Scientist: The target is a PIN domain-containing protein from bacteria, possibly one domain of a longer chain; PIN domains are best known as nucleases that cut RNA. Target sequence: MELIDTNIILRYLVNDDDNFYNKAKNILKEAEIGKRKIQVKVVVIAECCYVLESFYKKSKEEIASAMEVFLSQRWLKVEDRSALLSMWNNFRQNLHFVDCYLLALAGTNKYKIITFDKELNKKSEANN
The starting binder is a nanobody, numbered sequentially along the chain shown. Starting sequence: QVQLVESGGGVVQPGRSLRLSCAASGSTISRYVMGWYRQAPGKQRELVASISANGGSTNYADSVKGRFTISRDNSKNTMYLQMNSLKPEDTAVYYCYAVNALNLRVSIEDREKYWGQGTQVTVSS

Predicted starting complex, target first:
């Protein structure tokens, strides 16, 4: 079981360097055909979203669409898969990553969210 | 590489319904944002509706909101447009399109679009 780093994912999605893109693509292809087992951690996806938005200036729509497809690949071992796959509509609505993740995790597991943020609390109750 | 074929167009009276299909081959649609454009005679092609790769997010032109519903079934490699309460101004050639959602090299508007050949929808009394 191998852990994938933020840079591998970013090179694959952004393709701003052909050599690094081809290396990242091959790593993901090897996972697809069963030659390696790759785990994706939530904190890595959080960093991807931050870098894509802040440095690469990608829109929330572009990021959400790419992440929905990337994380749906069944040969990836995605941490909190159900939550991480279901958070992207809130991300499109301009919520921060952590809020989207907490709402998805709470909805999936029927958790309560403890927060001083009135908007997050209101959205948590609407998931009911 | 994805190839798209529309079907379901025809001639109908105002107020009636049609369901368009966009069948894909050569690649699974699960990686693509998809949607519909239409082009009426003498007019520019306009976006009608779009749908995210997993189907969870949709967008509609104001002129069709509440009347048209876009959907997709990734297991059948097909996207649909349910068109209810059709009006003469909906008369156009309807084109399905697909854009690779994983390609963040360029903005979505500038990405290569794969297009179908189009299907004619005519709404007349």
């Amino acid at each position: 079981m191998e852990l994938i780093d933020t840079n591998i994912i970013l090179r694959y999605l952004v393709n701003d360097d052909d050599n690094f893109y081809n290396k990242a693509k091959n790593i993901l292809k090897e996972a697809e055909i069963g030659k390696r087992k790759i785990q994706v951690k939530v904190v890595v996806i959080a960093e991807c979203c931050y870098v894509l938005e802040s440095f690469y200036k990608k829109s929330k729509e572009e990021i959400a669409s790419a992440m929905e497809v990337f994380l749906s690949q069944r040969w990836l071992k995605v941490e909190d898969r159900s939550a991480l796959l279901s958070m992207w509509n809130n991300f499109r609505q301009n919520l921060h990553f952590v809020d989207c993740y907490l709402l998805a995790l709470a909805g999936t597991n029927k958790y309560k969210i403890i927060t001083f943020d009135k908007e997050l609390n209101k959205k948590s109750e609407a998931n009911n | 590489q994805v190839q798209l074929v529309e079907s379901g167009g025809g001639v109908v009276q105002p107020g009636r319904s049609l369901r368009l299909s966009c069948a894909a081959s050569g690649s699974t649609i699960s990686r693509y944002v998809m949607g519909w454009y239409r082009q009426a005679p003498g007019k520019q092609r306009e976006l009608v509706a779009s749908i995210s790769a997993n189907g969870g997010s949709t967008n509609y032109a104001d002129s069709v909101k509440g009347r048209f519903t876009i959907s997709r079934d990734n297991s059948k490699n097909t996207m649909y447009l349910q068109m209810n309460s059709l009006k003469p101004e909906d008369t156009a050639v309807y084109y399905c399109y697909a854009v690779n959602a994983l390609n963040l090299r360029v903005s979505i508007e500038d990405r290569e679009k794969y297009w179908g050949q189009g299907t004619q929808v005519t709404v007349s009394s």
What does the site on the target look like?

Colleague: It is mostly helical. Tyr12, Leu13, Val14, Leu52, Ala66, Val69 and Phe70 give it a greasy character, while Glu61, Glu62, Glu68, Lys58 and Arg92 bring charge, and Asn15, Ser65 and Asn89 are polar. All structures and outcomes here are computed by a structure prediction model, not measured.

Scientist: Should Ser57Asp + Ser107Met be avoided? Ser57 is in the nanobody's CDR2 and Ser107 in its CDR3.

Colleague: Yes, predicted binding drops by a large margin, so the starting design remains the reference. There, the binder's Ser57 rests against the target's Arg92, and Ser107 only grazes Glu62. The double mutant has no reliable modelled pose, so its new contacts can't be read. An aspartate might be expected to attract Arg92, so charge at that position doesn't explain the loss. With two substitutions made together, neither can be singled out.

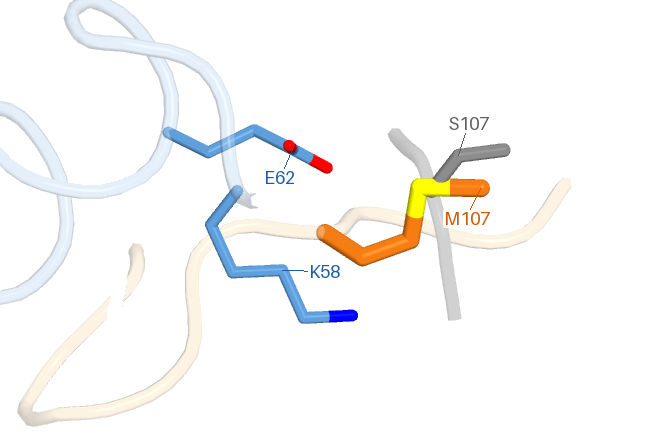
Close-up of Ser107Met laid onto the earlier design's pose, with the old side chain gray, the new one orange and the target's Lys58 and Glu62 blue. Throughout, dashed lines are the polar contacts of just the one model drawn; a bond that most other predictions lack is treated as absent in the text.

Scientist: Is the Arg111Tyr mutant an improvement over the reference for binding the target? This residue is in CDR3.

Colleague: No, it's a large step backward in the predictions, and the reference is unchanged. The binder's Arg111 forms a salt bridge with the target's Glu62. Tyrosine is aromatic but carries no positive charge, so it can't replace that pairing, which probably contributes to the loss. The model doesn't place this mutant with any certainty.

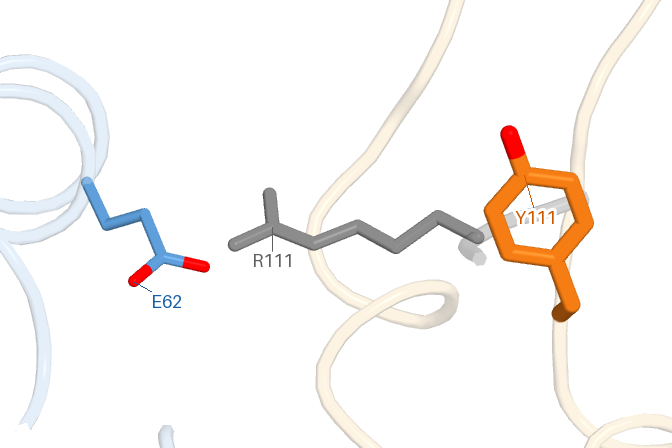
Close-up of Arg111Tyr laid onto the earlier design's pose, with the target's Glu62 drawn.

Scientist: Should Ala53Pro + Val106Pro be considered a gain-of-binding mutant? That puts one proline in CDR2 and another in CDR3.

Colleague: Yes, it is predicted to gain binding, and both prolines carry forward into the new reference. Ala53 only brushes the target's Val69, whereas Pro53 sits against Ser65 and Val69. Val106 has slight contact with Lys58 and Glu62; Pro106 rests on Val14 instead. Nearby, the side chain of the binder's Arg105 now hydrogen-bonds to both the side chain and the backbone of Asn15, and its backbone bonds to Lys58. Ile108 gives up a backbone hydrogen bond to Glu62. The added contacts plausibly outweigh that loss, but the prolines arrive together, so the gain can't be divided between them.

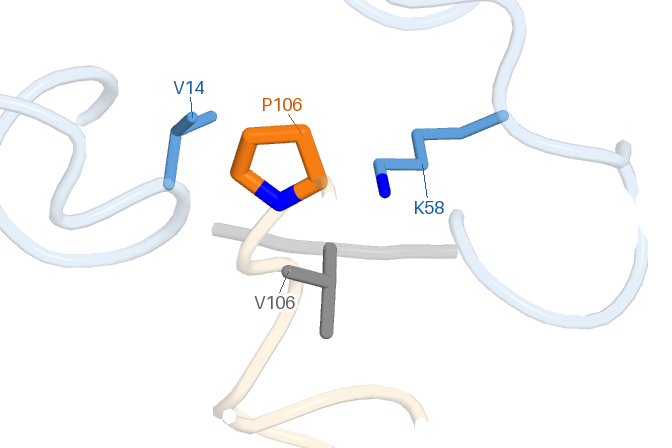
Close-up of Val106Pro, with the old binder laid onto the new pose and the target's Val14 and Lys58 drawn.

Scientist: Characterise the binding outcome of Leu104Gln, in CDR3.

Colleague: Strongly impaired binding, as modelled; the reference stays put. The binder's Leu104 nestles among the target's Leu13, Leu52, Glu62 and Ala66, and its backbone hydrogen-bonds to Leu13 and Lys58. Glutamine is similar in length but polar, so it likely pays a cost for being buried beside the leucines and alanine. The prediction offers no dependable pose to show what becomes of the backbone bonds.

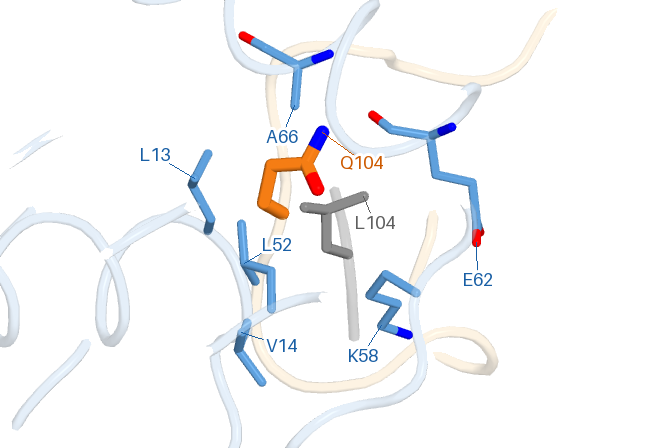
Close-up of Leu104Gln laid onto the earlier design's pose, with the target's Leu13, Val14, Leu52, Lys58, Glu62 and Ala66 drawn.

Scientist: Would Leu102Arg be considered an affinity-maturing change? It is two positions earlier in the same loop.

Colleague: No, it is predicted to erode affinity severely, and the reference keeps its leucine. The binder's Leu102 lies against Leu13, Ala66, Val69 and Phe70, a thoroughly greasy patch of the target. Arginine would bring a long, charged side chain there, a poor match by inference. Its actual contacts remain unknown, because the modelled placement is uncertain.

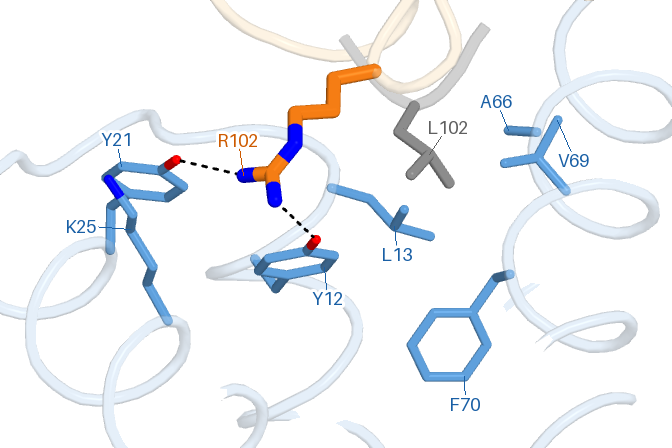
Close-up of Leu102Arg, with the target's Tyr12, Leu13, Tyr21, Lys25, Ala66, Val69 and Phe70 drawn.

Scientist: What happens to affinity for the target when Ser57Leu is introduced into the binder?

Colleague: Predicted affinity falls sharply, so Ser57 stays in the reference. This is the CDR2 serine that touches the target's Arg92. Leucine is larger and cannot hydrogen-bond through its side chain, so it is probably a poor neighbor for that charged residue. The mutant yields no trustworthy interface from which to confirm this.

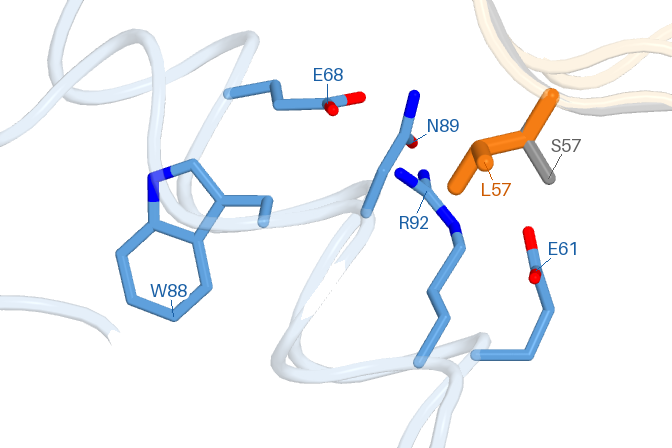
Close-up of Ser57Leu laid onto the earlier design's pose, with the target's Glu61, Glu68, Trp88, Asn89 and Arg92 drawn.

Scientist: Should Pro53Val be avoided? It changes the CDR2 proline in the current reference.

Colleague: Yes, predicted binding drops, plainly but less drastically than in the Ser57Leu mutant, so Pro53 is retained. Here the interface can still be read. Val53 keeps contact with the target's Val69 but trades Ser65 for Glu68. Elsewhere, the binder's Asn54 gains a hydrogen bond to Glu68 and Ala101 reaches Val69, while the backbone hydrogen bond from Gly56 to Asn89 disappears. Losing that bond may matter more than the contacts gained, though the contact changes alone don't settle it.

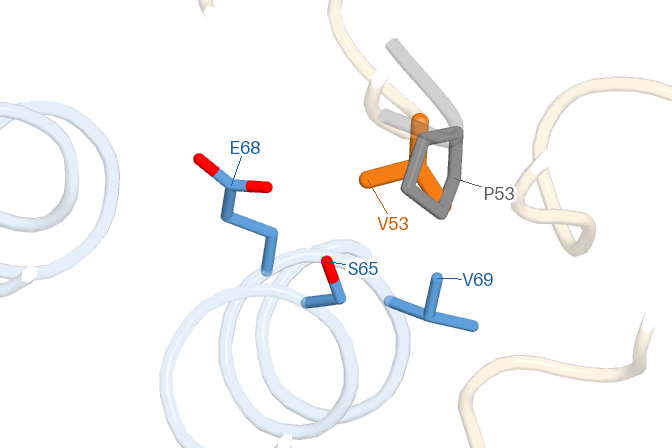
Close-up of Pro53Val, with the target's Ser65, Glu68 and Val69 drawn.

Scientist: Is the Ala101Val mutant an improvement over the reference for binding the target? Ala101 is near the start of CDR3.

Colleague: No, it's a big step backward by prediction, and the reference stands. The binder's Ala101 sits against the target's Ser65. Valine is only modestly larger and just as greasy, so the likeliest problem is bulk: there may be little spare room here. With no settled pose for the mutant, that remains an inference.

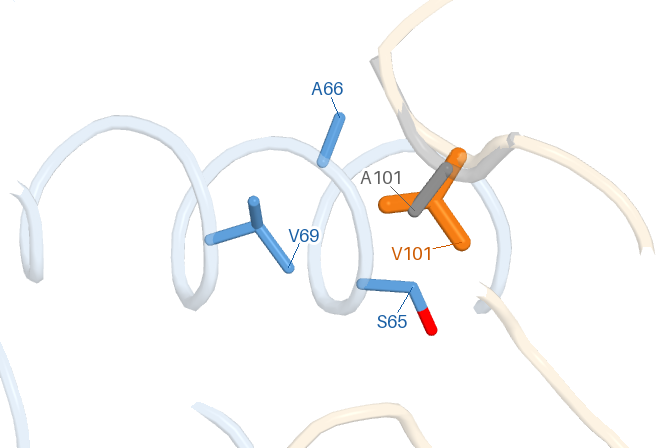
Close-up of Ala101Val, with the target's Ser65, Ala66 and Val69 drawn.

Scientist: Should Leu104Glu be considered a gain-of-binding mutant? Lys58 is close by on the target, but so is Glu62.

Colleague: No, it is predicted to lose a great deal of binding, and Leu104 remains in the reference. The leucine is surrounded by Leu13, Leu52, Ala66 and Glu62. A glutamate would put negative charge among greasy residues and near another acid, which probably outweighs any attraction to Lys58. No firm pose emerges to show whether it reaches that lysine.

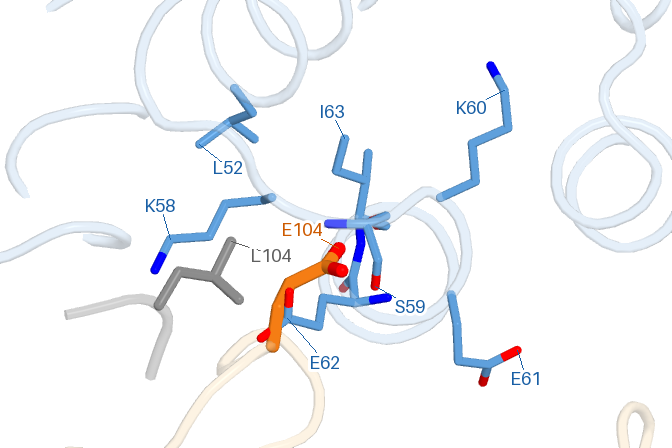
Close-up of Leu104Glu laid onto the earlier design's pose, with the target's Leu52, Lys58, Ser59, Lys60, Glu61, Glu62 and Ile63 drawn.

Scientist: Characterise the binding outcome of Leu104Pro + Arg105Trp, two neighbors in CDR3.

Colleague: Badly impaired binding, according to the model; neither substitution is kept. In the reference, Leu104 has its greasy contacts and backbone hydrogen bonds, while the binder's Arg105 hydrogen-bonds to Asn15, forms a salt bridge with Asp18 and bonds through its backbone to Lys58. Proline lacks the backbone hydrogen that leucine has, and tryptophan lacks arginine's charge, so either change could hurt. The pair doesn't reveal which one does, and its pose is too uncertain to help.

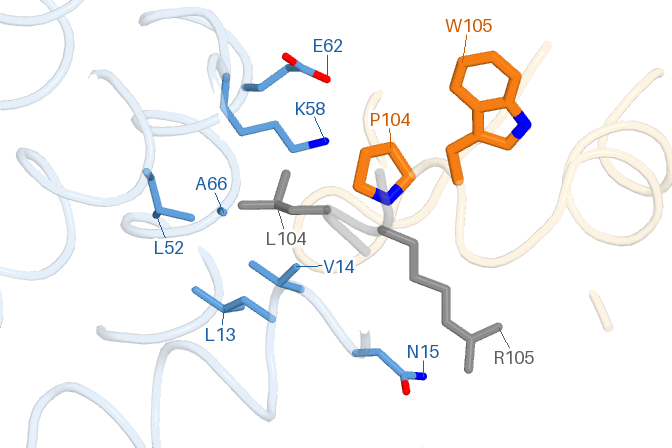
Close-up of Leu104Pro + Arg105Trp laid onto the earlier design's pose, with the target's Leu13, Val14, Asn15, Leu52, Lys58, Glu62 and Ala66 drawn.

Scientist: Would Arg31Asn be considered an affinity-maturing change? This one is in CDR1.

Colleague: Yes, it is predicted to mature affinity, a plain gain, and Asn31 joins the two prolines in the new reference. The contacts barely account for it: arginine and asparagine both rest on the target's Val69. One possibility is that a shorter, uncharged side chain is more comfortable beside a valine.

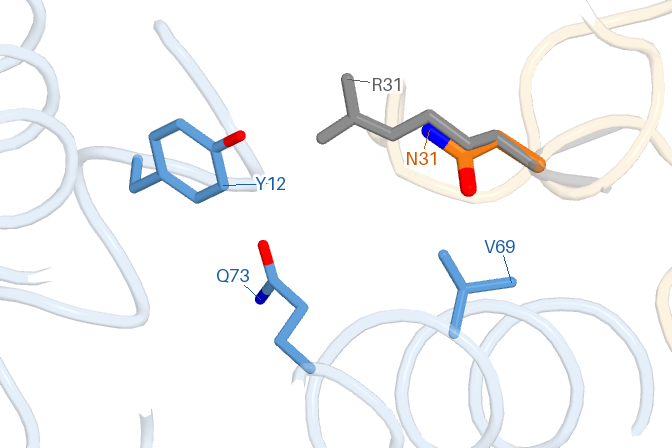
Close-up of Arg31Asn, with the target's Tyr12, Val69 and Gln73 drawn.

Scientist: What happens to affinity for the target when Leu104Tyr is introduced into the binder?

Colleague: Predicted affinity falls steeply, so the reference again keeps Leu104. Tyrosine is partly greasy, but it is bulkier than leucine and carries a polar hydroxyl. The space between the target's Leu13, Leu52, Glu62 and Ala66 probably doesn't accommodate it well. The model commits to no particular arrangement for the mutant, so a clash can't be confirmed.

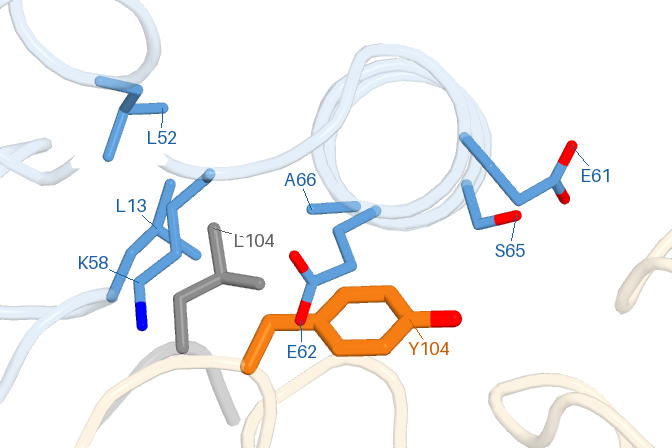
Close-up of Leu104Tyr laid onto the earlier design's pose, with the target's Leu13, Leu52, Lys58, Glu61, Glu62, Ser65 and Ala66 drawn.

Scientist: Should Ala101Arg be avoided? The target has glutamates in this neighborhood.

Colleague: Yes, predicted binding drops heavily, and Ala101 stays. Whatever attraction those glutamates might offer, arginine is far larger than the alanine that sits against Ser65. Size is the likely obstacle, in keeping with the valine result. The new side chain's position is not predicted with confidence.

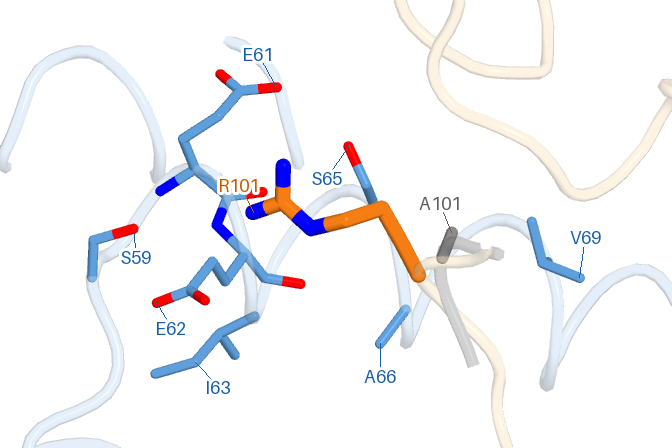
Close-up of Ala101Arg laid onto the earlier design's pose, with the target's Ser59, Glu61, Glu62, Ile63, Ser65, Ala66 and Val69 drawn.

Scientist: Is the Ala101Leu mutant an improvement over the reference for binding the target? It is greasy, and Ala66 and Val69 are nearby on the target.

Colleague: No, the predictions make it a major step backward, and the reference is unchanged. Leucine adds bulk without charge, so charge is not needed to explain a failure here. The simplest inference remains that the contact with Ser65 suits a very small side chain. Once more, the modelled interface is too unsure to inspect directly.

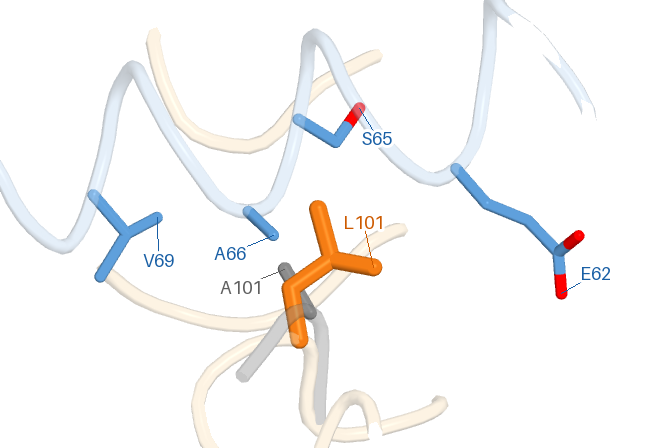
Close-up of Ala101Leu laid onto the earlier design's pose, with the target's Glu62, Ser65, Ala66 and Val69 drawn.

Scientist: Should Leu102Ala be considered a gain-of-binding mutant? It stays nonpolar but shortens the side chain.

Colleague: No, it is predicted to lose much of its binding, and Leu102 is retained. In the reference, that leucine covers the target's Leu13, Val69 and Phe70. Ala102 leaves only faint contact with Leu13 and Val69 and none with Phe70, and the binder's Pro106 also comes away from Val14. Alanine is probably too small to fill the greasy patch.

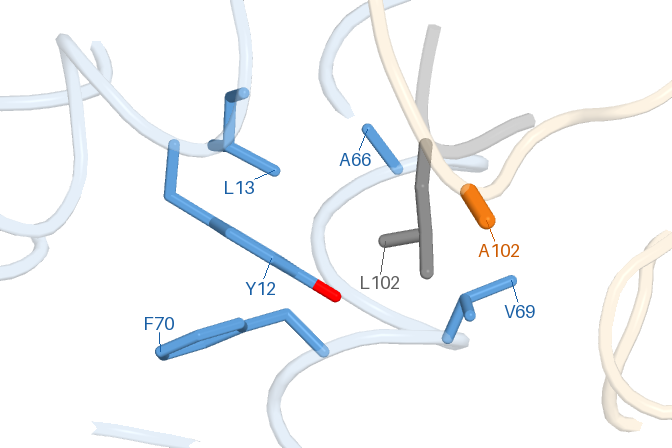
Close-up of Leu102Ala, with the target's Tyr12, Leu13, Ala66, Val69 and Phe70 drawn.

Scientist: Characterise the binding outcome of Asn103Asp, between the two CDR3 leucines.

Colleague: Improved binding, as predicted, by a plain margin; Asp103 joins Asn31, Pro53 and Pro106 in the reference. The contacts don't explain why. Both asparagine and aspartate merely graze the target's Leu13, and the binder's Pro106 even loses its contact with Asp16. The substitution adds a negative charge at nearly the same size, but no new partner for that charge appears.

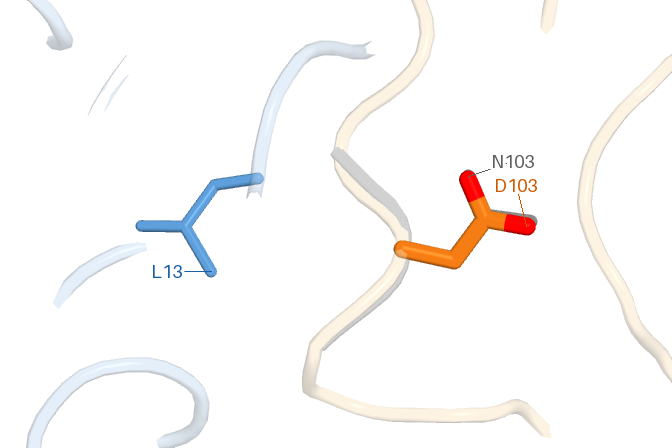
Close-up of Asn103Asp, with the target's Leu13 drawn.

Scientist: Would Leu102Tyr be considered an affinity-maturing change? Aromatic residues often do well against greasy surfaces.

Colleague: No, it is predicted to erode affinity greatly, so the reference keeps Leu102. Tyrosine's larger ring and polar hydroxyl probably suit the patch formed by Leu13, Val69 and Phe70 less well than leucine does. How the ring would sit is unresolved, since the model gives no dependable pose.

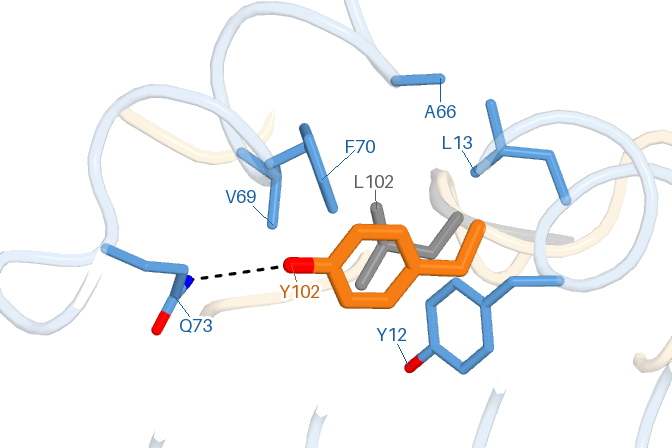
Close-up of Leu102Tyr, with the target's Tyr12, Leu13, Ala66, Val69, Phe70 and Gln73 drawn.

Scientist: Which design is the overall best, then?

Colleague: The one carrying Arg31Asn + Ala53Pro + Asn103Asp + Val106Pro, with a large predicted gain over the start and a confidently modelled interface. Its sequence is: QVQLVESGGGVVQPGRSLRLSCAASGSTISNYVMGWYRQAPGKQRELVASISPNGGSTNYADSVKGRFTISRDNSKNTMYLQMNSLKPEDTAVYYCYAVNALDLRPSIEDREKYWGQGTQVTVSS

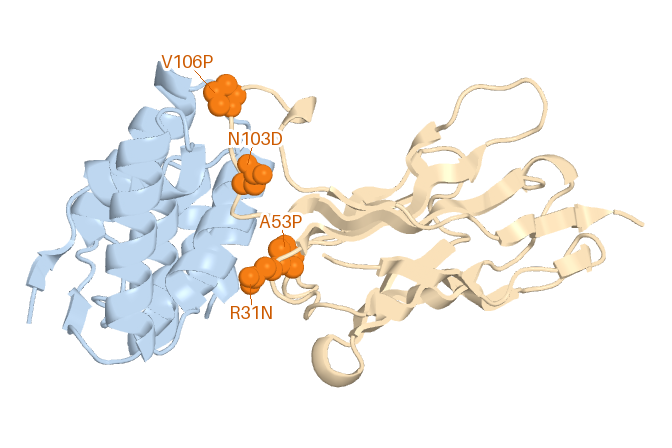
The whole final complex, with the target pale blue, the binder pale orange and the side chains that differ from the start shown as orange spheres.

Scientist: What does this target want from a binder?

Colleague: The predictions favor a greasy CDR3 core with little tolerance for change. Position 104 needs leucine among Leu13, Leu52, Glu62 and Ala66: glutamine, glutamate and tyrosine all fail there, while proline is tested only alongside Arg105Trp. Position 102 also needs leucine, against Leu13, Val69 and Phe70; alanine, arginine and tyrosine all lose heavily. Position 101 wants to stay as small as alanine beside Ser65, since valine, leucine and arginine all fail.

Around that core, polarity and charge matter. Arg111 is best kept for its salt bridge with Glu62. Serine at 57 suits Arg92 better than leucine; aspartate there remains unresolved, because it is tried only with Ser107Met. Keeping Arg105 near Asn15 looks sensible, though its replacement is never tested alone.

Proline is favored over valine at 53. Its advantage over the original alanine, like that of proline over valine at 106, rests on the paired mutant. Asparagine at 31 and aspartate at 103 are each favored on their own, but for reasons the contacts leave open. What to avoid, then, is bulk at 101, polar, charged or aromatic replacements for the two leucines, and loss of the positive charge at 111.